Scientist: The target is a DUF5791 family protein: MFHDQRHDVDGLSVDDLRAEYAQDLAAVVESHGVDAVVDATGLDRDAVERLADADLPEGLSLADAAAVLSLKDGVADPDTVVEIACDHLLLGMTTGVMDVDAVESDLAIELDAKEVQQKIERRAPMSFDEYVHIQHVIASRQR

The starting minibinder is: DDELDDWEQYWLNALEALDEILEELDEDDSDDYSDDGEPFIRQVLRVRGRLERRLRRYRRRRRR

The two are predicted to dock like this:
Amino acid sequence: MFHDQRHDVDGLSVDDLRAEYAQDLAAVVESHGVDAVVDATGLDRDAVERLADADLPEGLSLADAAAVLSLKDGVADPDTVVEIACDHLLLGMTTGVMDVDAVESDLAIELDAKEVQQKIERRAPMSFDEYVHIQHVIASRQR
Amino acid sequence: DDELDDWEQYWLNALEALDEILEELDEDDSDDYSDDGEPFIRQVLRVRGRLERRLRRYRRRRRR
């Protein structure tokens, strides 16, 4: 699950964290097959084939990643997965005594504080890459 | 309790963590001179309210 897979990122780069998530998604596609994943999620076939190779498409949304993950037994529906992922970011900011300005100052990607807040509160769409970067910043500041 | 899935447990654990933070802030209540502590308390309360509403919505949907 996105929220509980990597709470502690000591010694992991953003790229390492992304690769771990990519492997989880690849495992889902492998166990179901590309055709079944395309039919169930409506994702582009090319995108699903890249996921099967643990290669995250540019622009993959958090919602699309959640739709793939939700095919796994014991995982909630896609909307719940996204809700928990975003709630996890909010919780991490709060327990780490951070506001969106602190997150922005440490981000390696181009998002300002208001964009971070809007995406975390689900008032704007979040890409999967944005989620990984934000989570990495938050987890790095905690321990 | 054996019906509590991992998703419900996430929000319950989160709410407990926030309540512990609120208790720490209440015990460390020095004078209220409108310092940076007030915005942080508001953030904690806002996030707690949001998570509580999410848990209630999730439980309603799961009862089906």

All structures and outcomes here come from computation, not measurement.

In binder helix 3, R57 forms a salt bridge with target E83, and Y58 rests on target T80. What is the expected binding outcome of R57->E with Y58->V?

Colleague: Probably greatly diminished binding, so the starting design remains our reference. No reliable bound arrangement emerges. Glutamate may repel target E83, and valine may not reach T80, but the two effects cannot be separated.

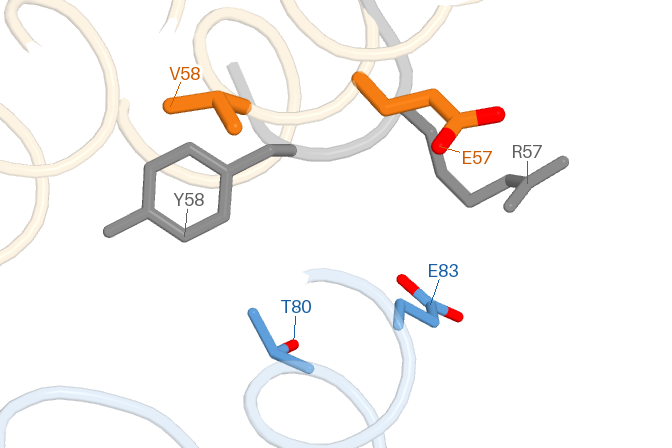
Binder R57->E and Y58->V near target T80 and E83, with old side chains gray, new ones orange and target residues blue. Throughout, dashed lines are the polar contacts of just the one model drawn; the text follows the consensus of the predictions, so the two can differ.

Scientist: Binder L18, in helix 1, lies against target L91 and T94. Would L18->F make a stronger or a weaker candidate?

Colleague: Much weaker, the prediction suggests. The mutant cannot be placed on the target with confidence. Perhaps a rigid aromatic ring is too bulky for the space leucine fills.

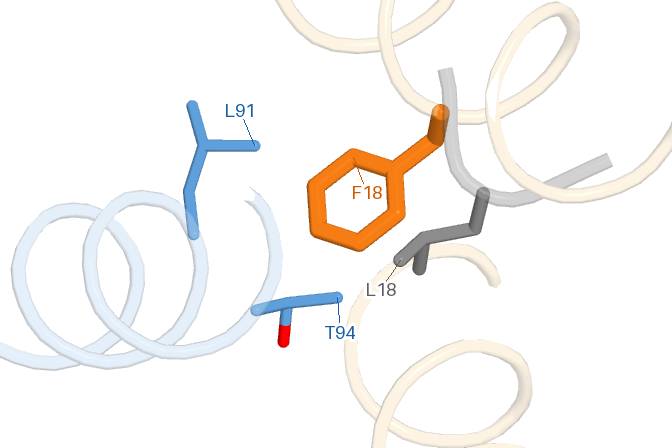
Binder L18->F beside target L91 and T94.

Scientist: Binder Y10, in helix 1, touches target H3, I84 and H88, hydrogen bonding to H88's side chain and backbone. Does Y10->F improve or worsen binding?

Colleague: Neither; it is predicted to be neutral, so tyrosine stays. Phenylalanine loses the hydrogen bonds but keeps the packing and adds target D87. The ring seems more important than its hydroxyl.

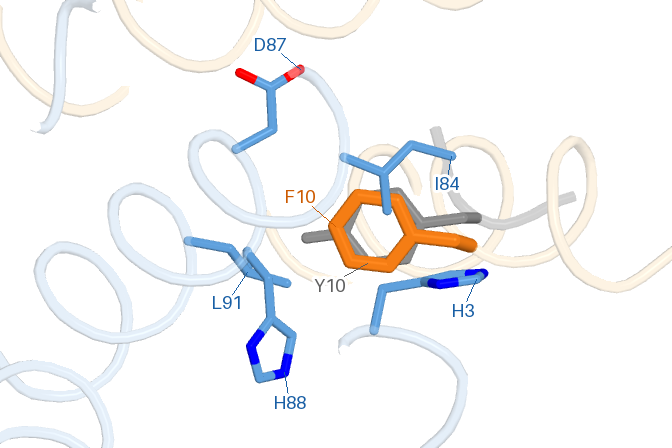
Binder Y10->F among target H3, I84, D87, H88 and L91.

Scientist: Binder A14 in helix 1 meets target L91, and V47 in helix 3 meets target L90. Is A14->F with V47->I likely to strengthen binding?

Colleague: No, predicted binding weakens sharply, with no convincing complex. Both substitutions add bulk where side chains already meet the target, so either could cause crowding.

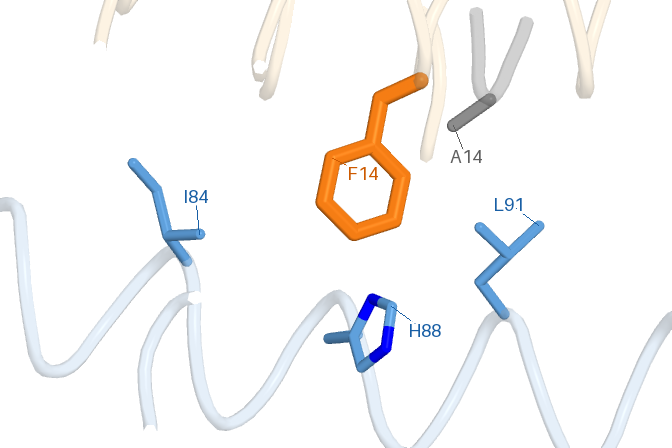
Binder A14->F near target I84, H88 and L91.

Scientist: In binder helix 3, R50 contacts target E121 and L51 contacts target D87. Can R50->G with L51->I out-bind the reference?

Colleague: No, it is predicted to fall far short, and its placement is uncertain. Glycine tends to destabilize helices, and isoleucine branches closer to the backbone than leucine. Either might disturb this stretch.

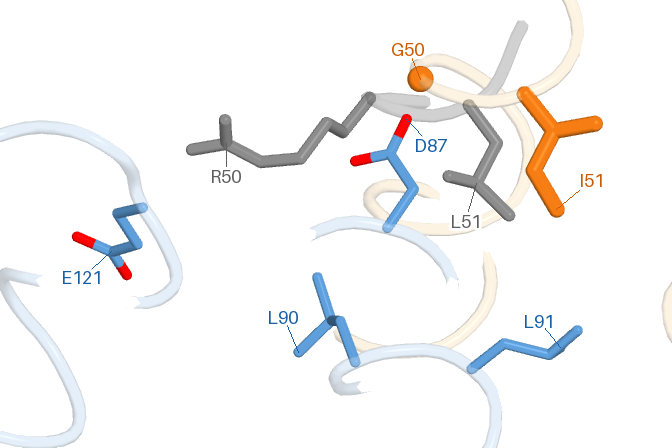
Binder R50->G and L51->I with target D87, L90, L91 and E121.

Scientist: Binder W7, in helix 1, touches target M1, H3, V75, A76, V81 and I84, and hydrogen bonds to the backbone of target G74. Does W7->F bind less or more avidly than the reference?

Colleague: About equally, as modelled, so W7 stays. The smaller ring retains target M1, V75, A76 and I84, while binder R50 gains a hydrogen bond to the backbone of target E121. Tryptophan's extra contacts appear dispensable.

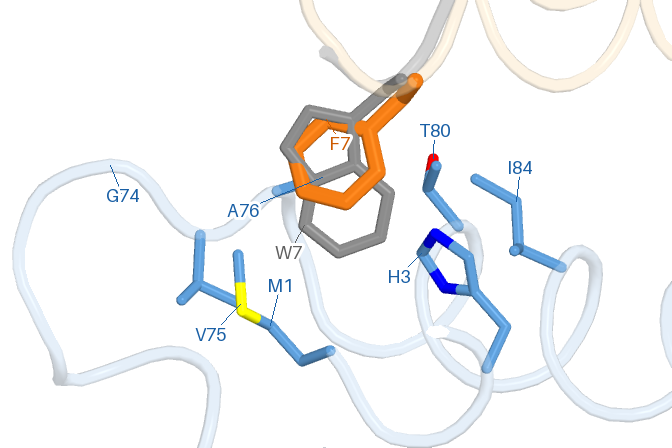
Binder W7->F amid target M1, H3, G74, V75, A76, T80 and I84.

Scientist: Binder W11 in helix 1 leans on target I84 and hydrogen bonds to D87, while binder P39 in helix 3 has no lasting contact. What should we expect from W11->Y with P39->S?

Colleague: Improved binding is predicted, and this mutant becomes the reference. Y11 keeps those interactions and also packs against target D87; S39 stays out of contact. Binder R46 and R50 gain salt bridges to target E121 and D87 respectively, and binder Y58 hydrogen bonds to target E83, though binder W7 loses target H3, V75 and I84. Tyrosine may fit better, or removing proline may let helix 3 settle differently.

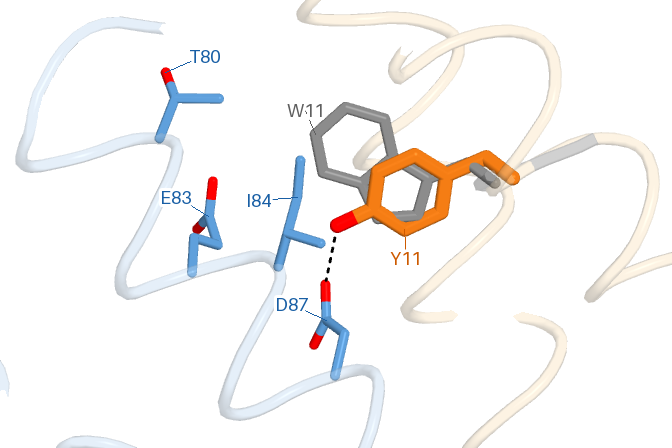
Binder W11->Y near target T80, E83, I84 and D87.

Scientist: In binder helix 1, D6 grazes target M1, while Y10 touches target I84 and H88, hydrogen bonding to the latter. Would D6->E with Y10->W be a stronger or a weaker candidate?

Colleague: Weaker, by the prediction. E6 brushes target M1 and H3, W10 covers target H3, I84, D87, H88 and L91, and binder W7 regains I84. The hydrogen bond disappears, but phenylalanine tolerates that loss, so the contacts offer no clear explanation.

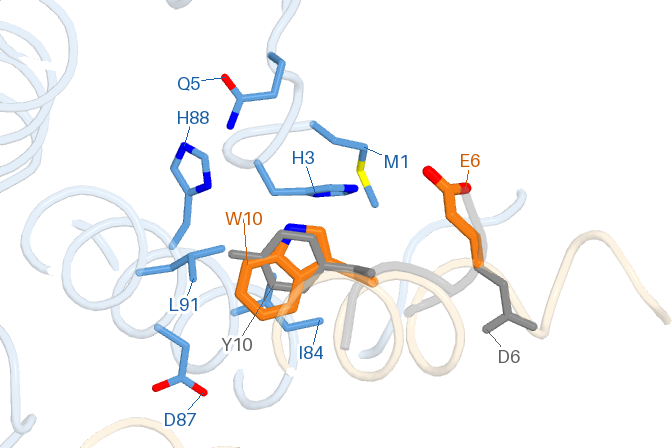
Binder D6->E and Y10->W with target M1, H3, Q5, I84, D87, H88 and L91.

Scientist: Binder E3, in a loop, has no stable partner, and binder L18 still meets target L91 and T94. Can you tell me whether E3->L with L18->V improves or worsens binding?

Colleague: It worsens predicted binding. L3 reaches target G74 and binder W7 regains target I84, but V18 only skims its partners. Binder R46, L51 and Y58 lose their respective interactions with target E121, D87 and E83. Valine may be too short, although its effect is not isolated.

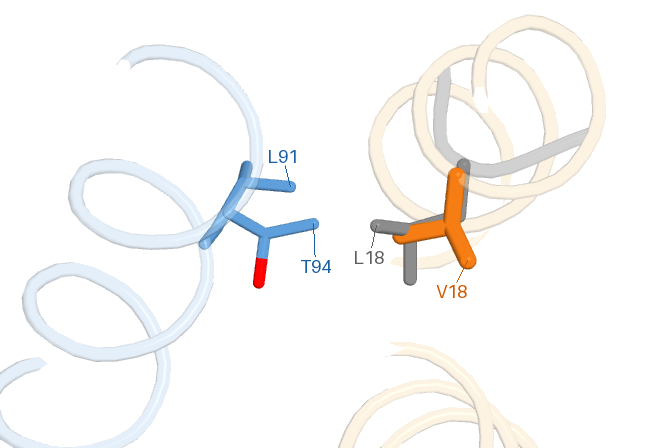
Binder L18->V beside target L91 and T94.

Scientist: Binder L51 sits against target D87. Is L51->F likely to strengthen binding?

Colleague: Yes, that is the prediction, and F51 joins the reference. The ring keeps target D87 and reaches L91. That added hydrophobic contact plausibly outweighs losing binder Q43's hydrogen bond to the backbone of target M98 and binder R46's salt bridge to target E121.

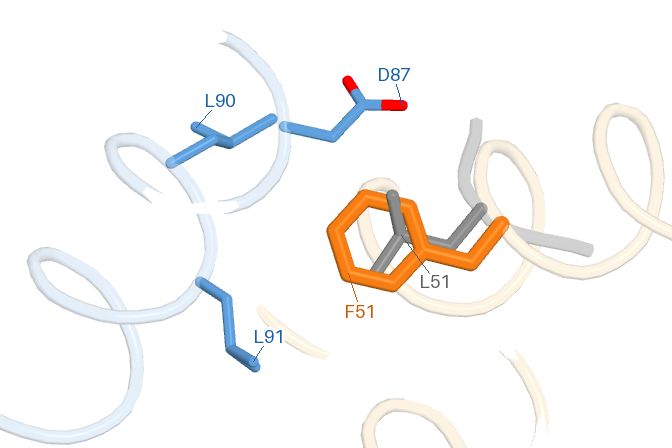
Binder L51->F near target D87, L90 and L91.

Scientist: Binder D32, in helix 2, has no persistent contact, while binder R50 forms a salt bridge with target D87. Can D32->R with R50->I out-bind the reference?

Colleague: Yes, it is expected to, and both substitutions carry forward. R32 finds no steady partner, and I50 only brushes target L90. Binder R54 now lies near the similarly charged target R122, and binder D6 loses its packing with target M1. These contacts do not explain the gain, but the R50 salt bridge appears unnecessary.

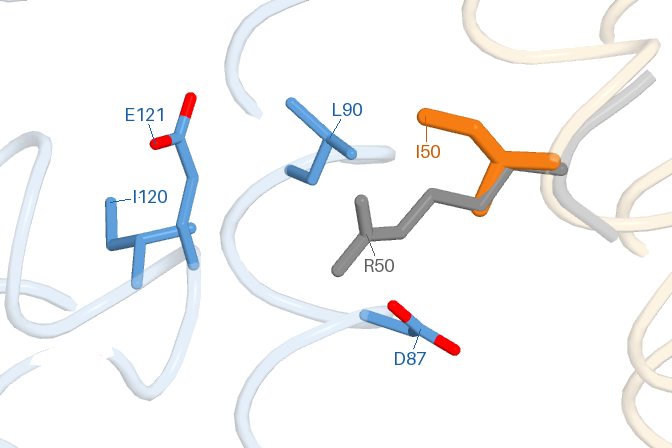
Binder R50->I with target D87, L90, I120 and E121.

Scientist: Binder Y11 lies against target I84 and D87 and hydrogen bonds to D87. Does Y11->L bind less or more avidly than the reference?

Colleague: Far less avidly, according to the prediction. Leucine holds no stable contact. This position probably needs the reach and hydrogen bond donor that tyrosine and tryptophan both offer to the target's carboxylate.

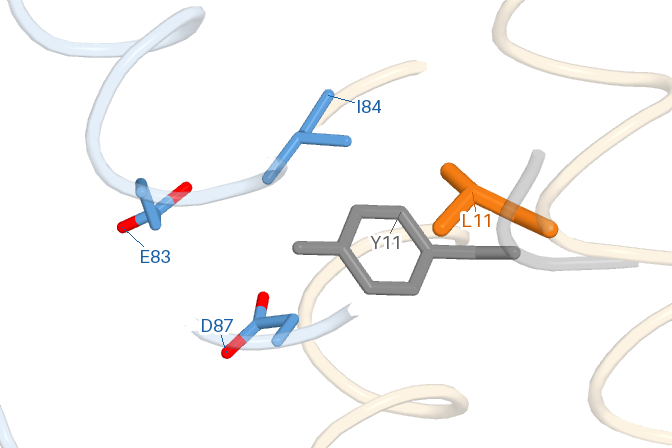
Binder Y11->L near target E83, I84 and D87.

Scientist: In this reference, binder Y10 contacts target H3, I84 and H88, with hydrogen bonds to H88. What is the expected outcome of Y10->F now?

Colleague: Probably unchanged binding, so Y10 remains. F10 keeps the packing and adds target D87 and L91, while binder D6 meets target M1 and binder Y58 packs against target E83. Broader packing may offset the missing hydrogen bonds.

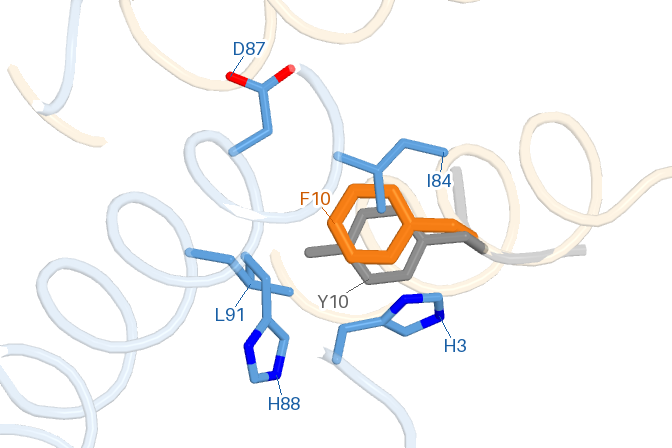
Binder Y10->F with target H3, I84, D87, H88 and L91.

Scientist: Binder L18 touches target L91 and T94, and binder F51 touches target D87 and L91. Would L18->A with F51->L make a stronger or a weaker candidate?

Colleague: Weaker, as computed. A18 falls out of contact, L51 only grazes its partners, and binder A14 also loses target L91. Binder D6 gains target M1, V75 and a hydrogen bond to the A76 backbone, and binder R54 is no longer near target R122. Those changes apparently cannot compensate for uncovering target L91.

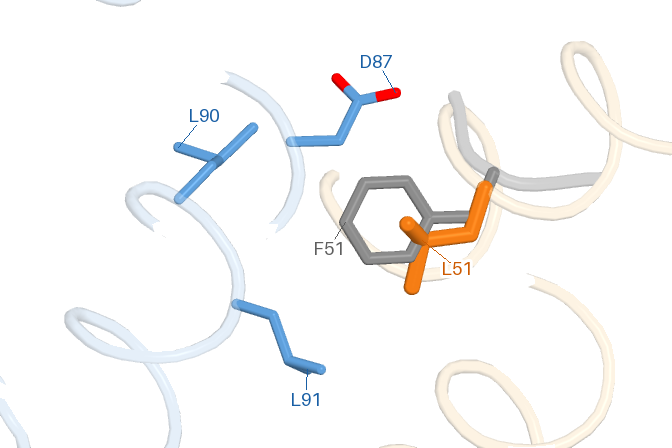
Binder F51->L beside target D87, L90 and L91.

Scientist: With binder F51 spanning target D87 and L91, does F51->M improve or worsen binding?

Colleague: Neither; the prediction looks neutral, and F51 stays. Methionine reaches the same residues, suggesting that nonpolar reach matters more here than aromaticity.

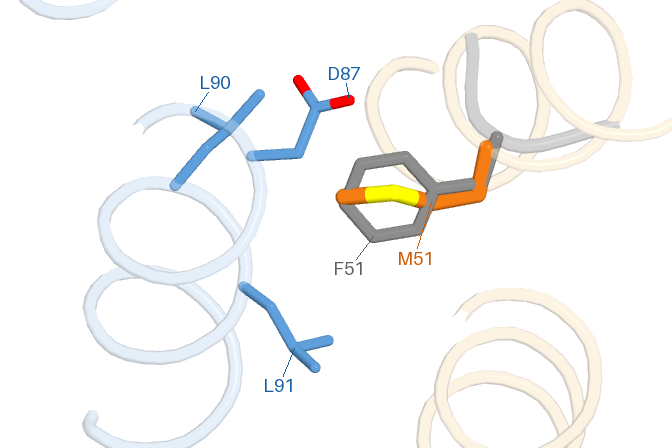
Binder F51->M beside target D87, L90 and L91.

Scientist: In binder helix 3, E38 has no regular partner and V44 touches target T94. Is E38->L with V44->L likely to strengthen binding?

Colleague: Yes, predicted binding improves, making this the reference. L38 stays off the target and L44 keeps T94. Binder V47 gains target T94 as binder L18 and F40 lose it, and binder D6 and Y58 gain packing with target M1 and E83 respectively. The longer L44 may rearrange the fit, though an indirect effect of L38 is also possible.

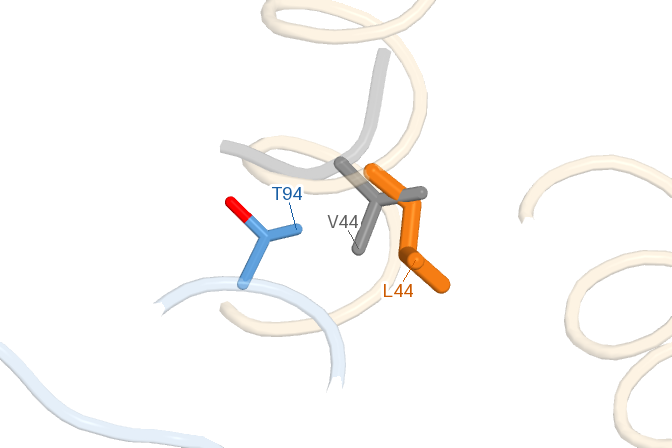
Binder V44->L next to target T94.

Scientist: Binder W7 now only skims target T80 and I84, and binder Q43, in helix 3, lightly touches target L90 and T94. Can W7->K with Q43->F out-bind the reference?

Colleague: No, it falls short in the prediction. K7 settles against target T80 and I84, F43 against target L90, M93 and T94, and binder L18, I21 and F40 gain T94. However, binder Y10 loses its hydrogen bond to the target H88 backbone, and binder D6 and Y58 lose their packing with target M1 and E83. These mixed changes leave the cause unclear.

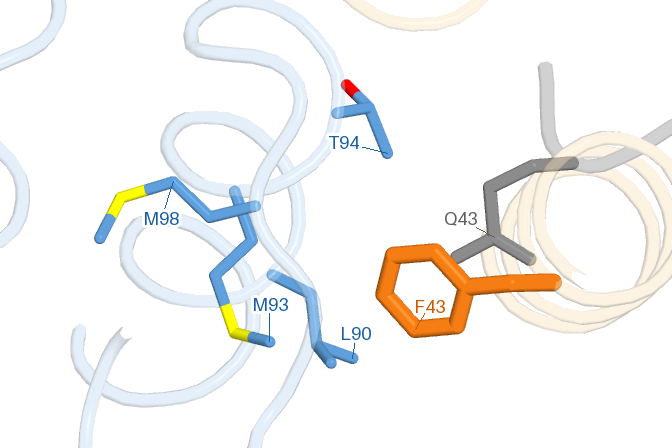
Binder Q43->F among target L90, M93, T94 and M98.

Scientist: Neither binder D1, in the terminal loop, nor R61, in helix 3, stays in touch with the target. Does D1->P with R61->L bind less or more avidly than the reference?

Colleague: Less avidly, as modelled. Neither new residue makes a lasting contact, so the interface contacts do not account for the decline.

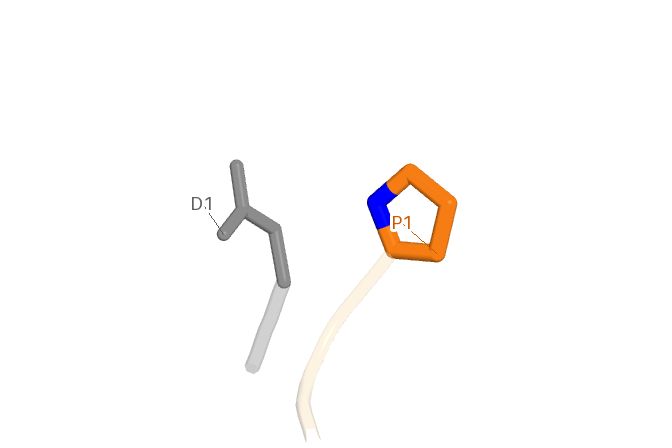
Binder D1->P, with the old binder overlaid on the new pose and no target residue close enough to draw.

Scientist: In binder helix 3, F40 rests on target V97, and F51 on target D87 and L91. What is the expected binding outcome of F40->Y with F51->Y?

Colleague: Greatly diminished binding is predicted. Both rings keep their partners and add hydrogen bonds to the target backbone, Y40 at T94 and Y51 at D87 and H88. Meanwhile, binder Y10 loses its bond to the H88 backbone, and binder Y11 and D6 lose packing with target D87 and M1 respectively. The Y51 hydroxyl may intrude on helix 1's contacts, but Y40 could contribute too.

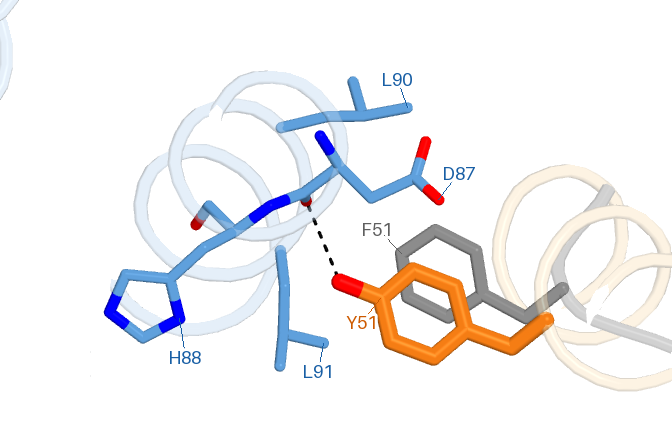
Binder F51->Y near target D87, H88, L90 and L91.

Scientist: Which design comes out best overall?

Colleague: The reference carrying W11->Y, D32->R, E38->L, P39->S, V44->L, R50->I and L51->F. It is predicted to bind far better than the start, with a confidently modelled interface. Its sequence is: DDELDDWEQYYLNALEALDEILEELDEDDSDRYSDDGLSFIRQLLRVRGIFERRLRRYRRRRRR

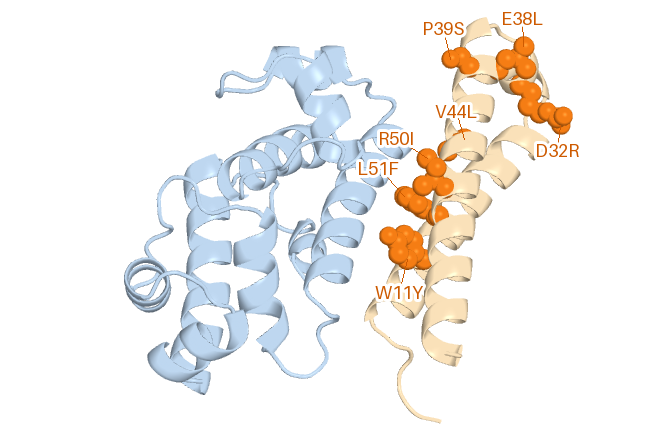
The whole final complex, with the target pale blue, the binder pale orange and side chains that differ from the start as orange spheres.

Scientist: What does this target want from a binder?

Colleague: The predictions favor hydrophobic coverage of target L90, L91, T94, T95 and V97, supplied by binder L18, I21, F40, L44, V47 and F51. Position 51 suits phenylalanine or methionine, both long enough to reach target L91. Leucine looks the best size at 18, although the smaller replacements come paired with other substitutions.

Beside that patch, they favor tyrosine or phenylalanine at binder position 10, against target H3, I84 and H88, and an aromatic hydrogen bond donor such as tyrosine at binder position 11, facing target D87. The target's acidic E83 and D87 take positive partners: binder R54 pairs with both and R57 with E83, while binder Y58 covers target T80 and hydrogen bonds to E83.

The predictions argue against leucine at binder position 11 and phenylalanine at 18. They also strongly disfavor several pairs whose members cannot be judged separately: added bulk at 14 and 47, glycine at 50 with isoleucine at 51, glutamate at 57 with valine at 58, and tyrosines at 40 and 51. Extra contacts or hydrogen bonds do not guarantee better predicted binding, so weigh each against what it displaces.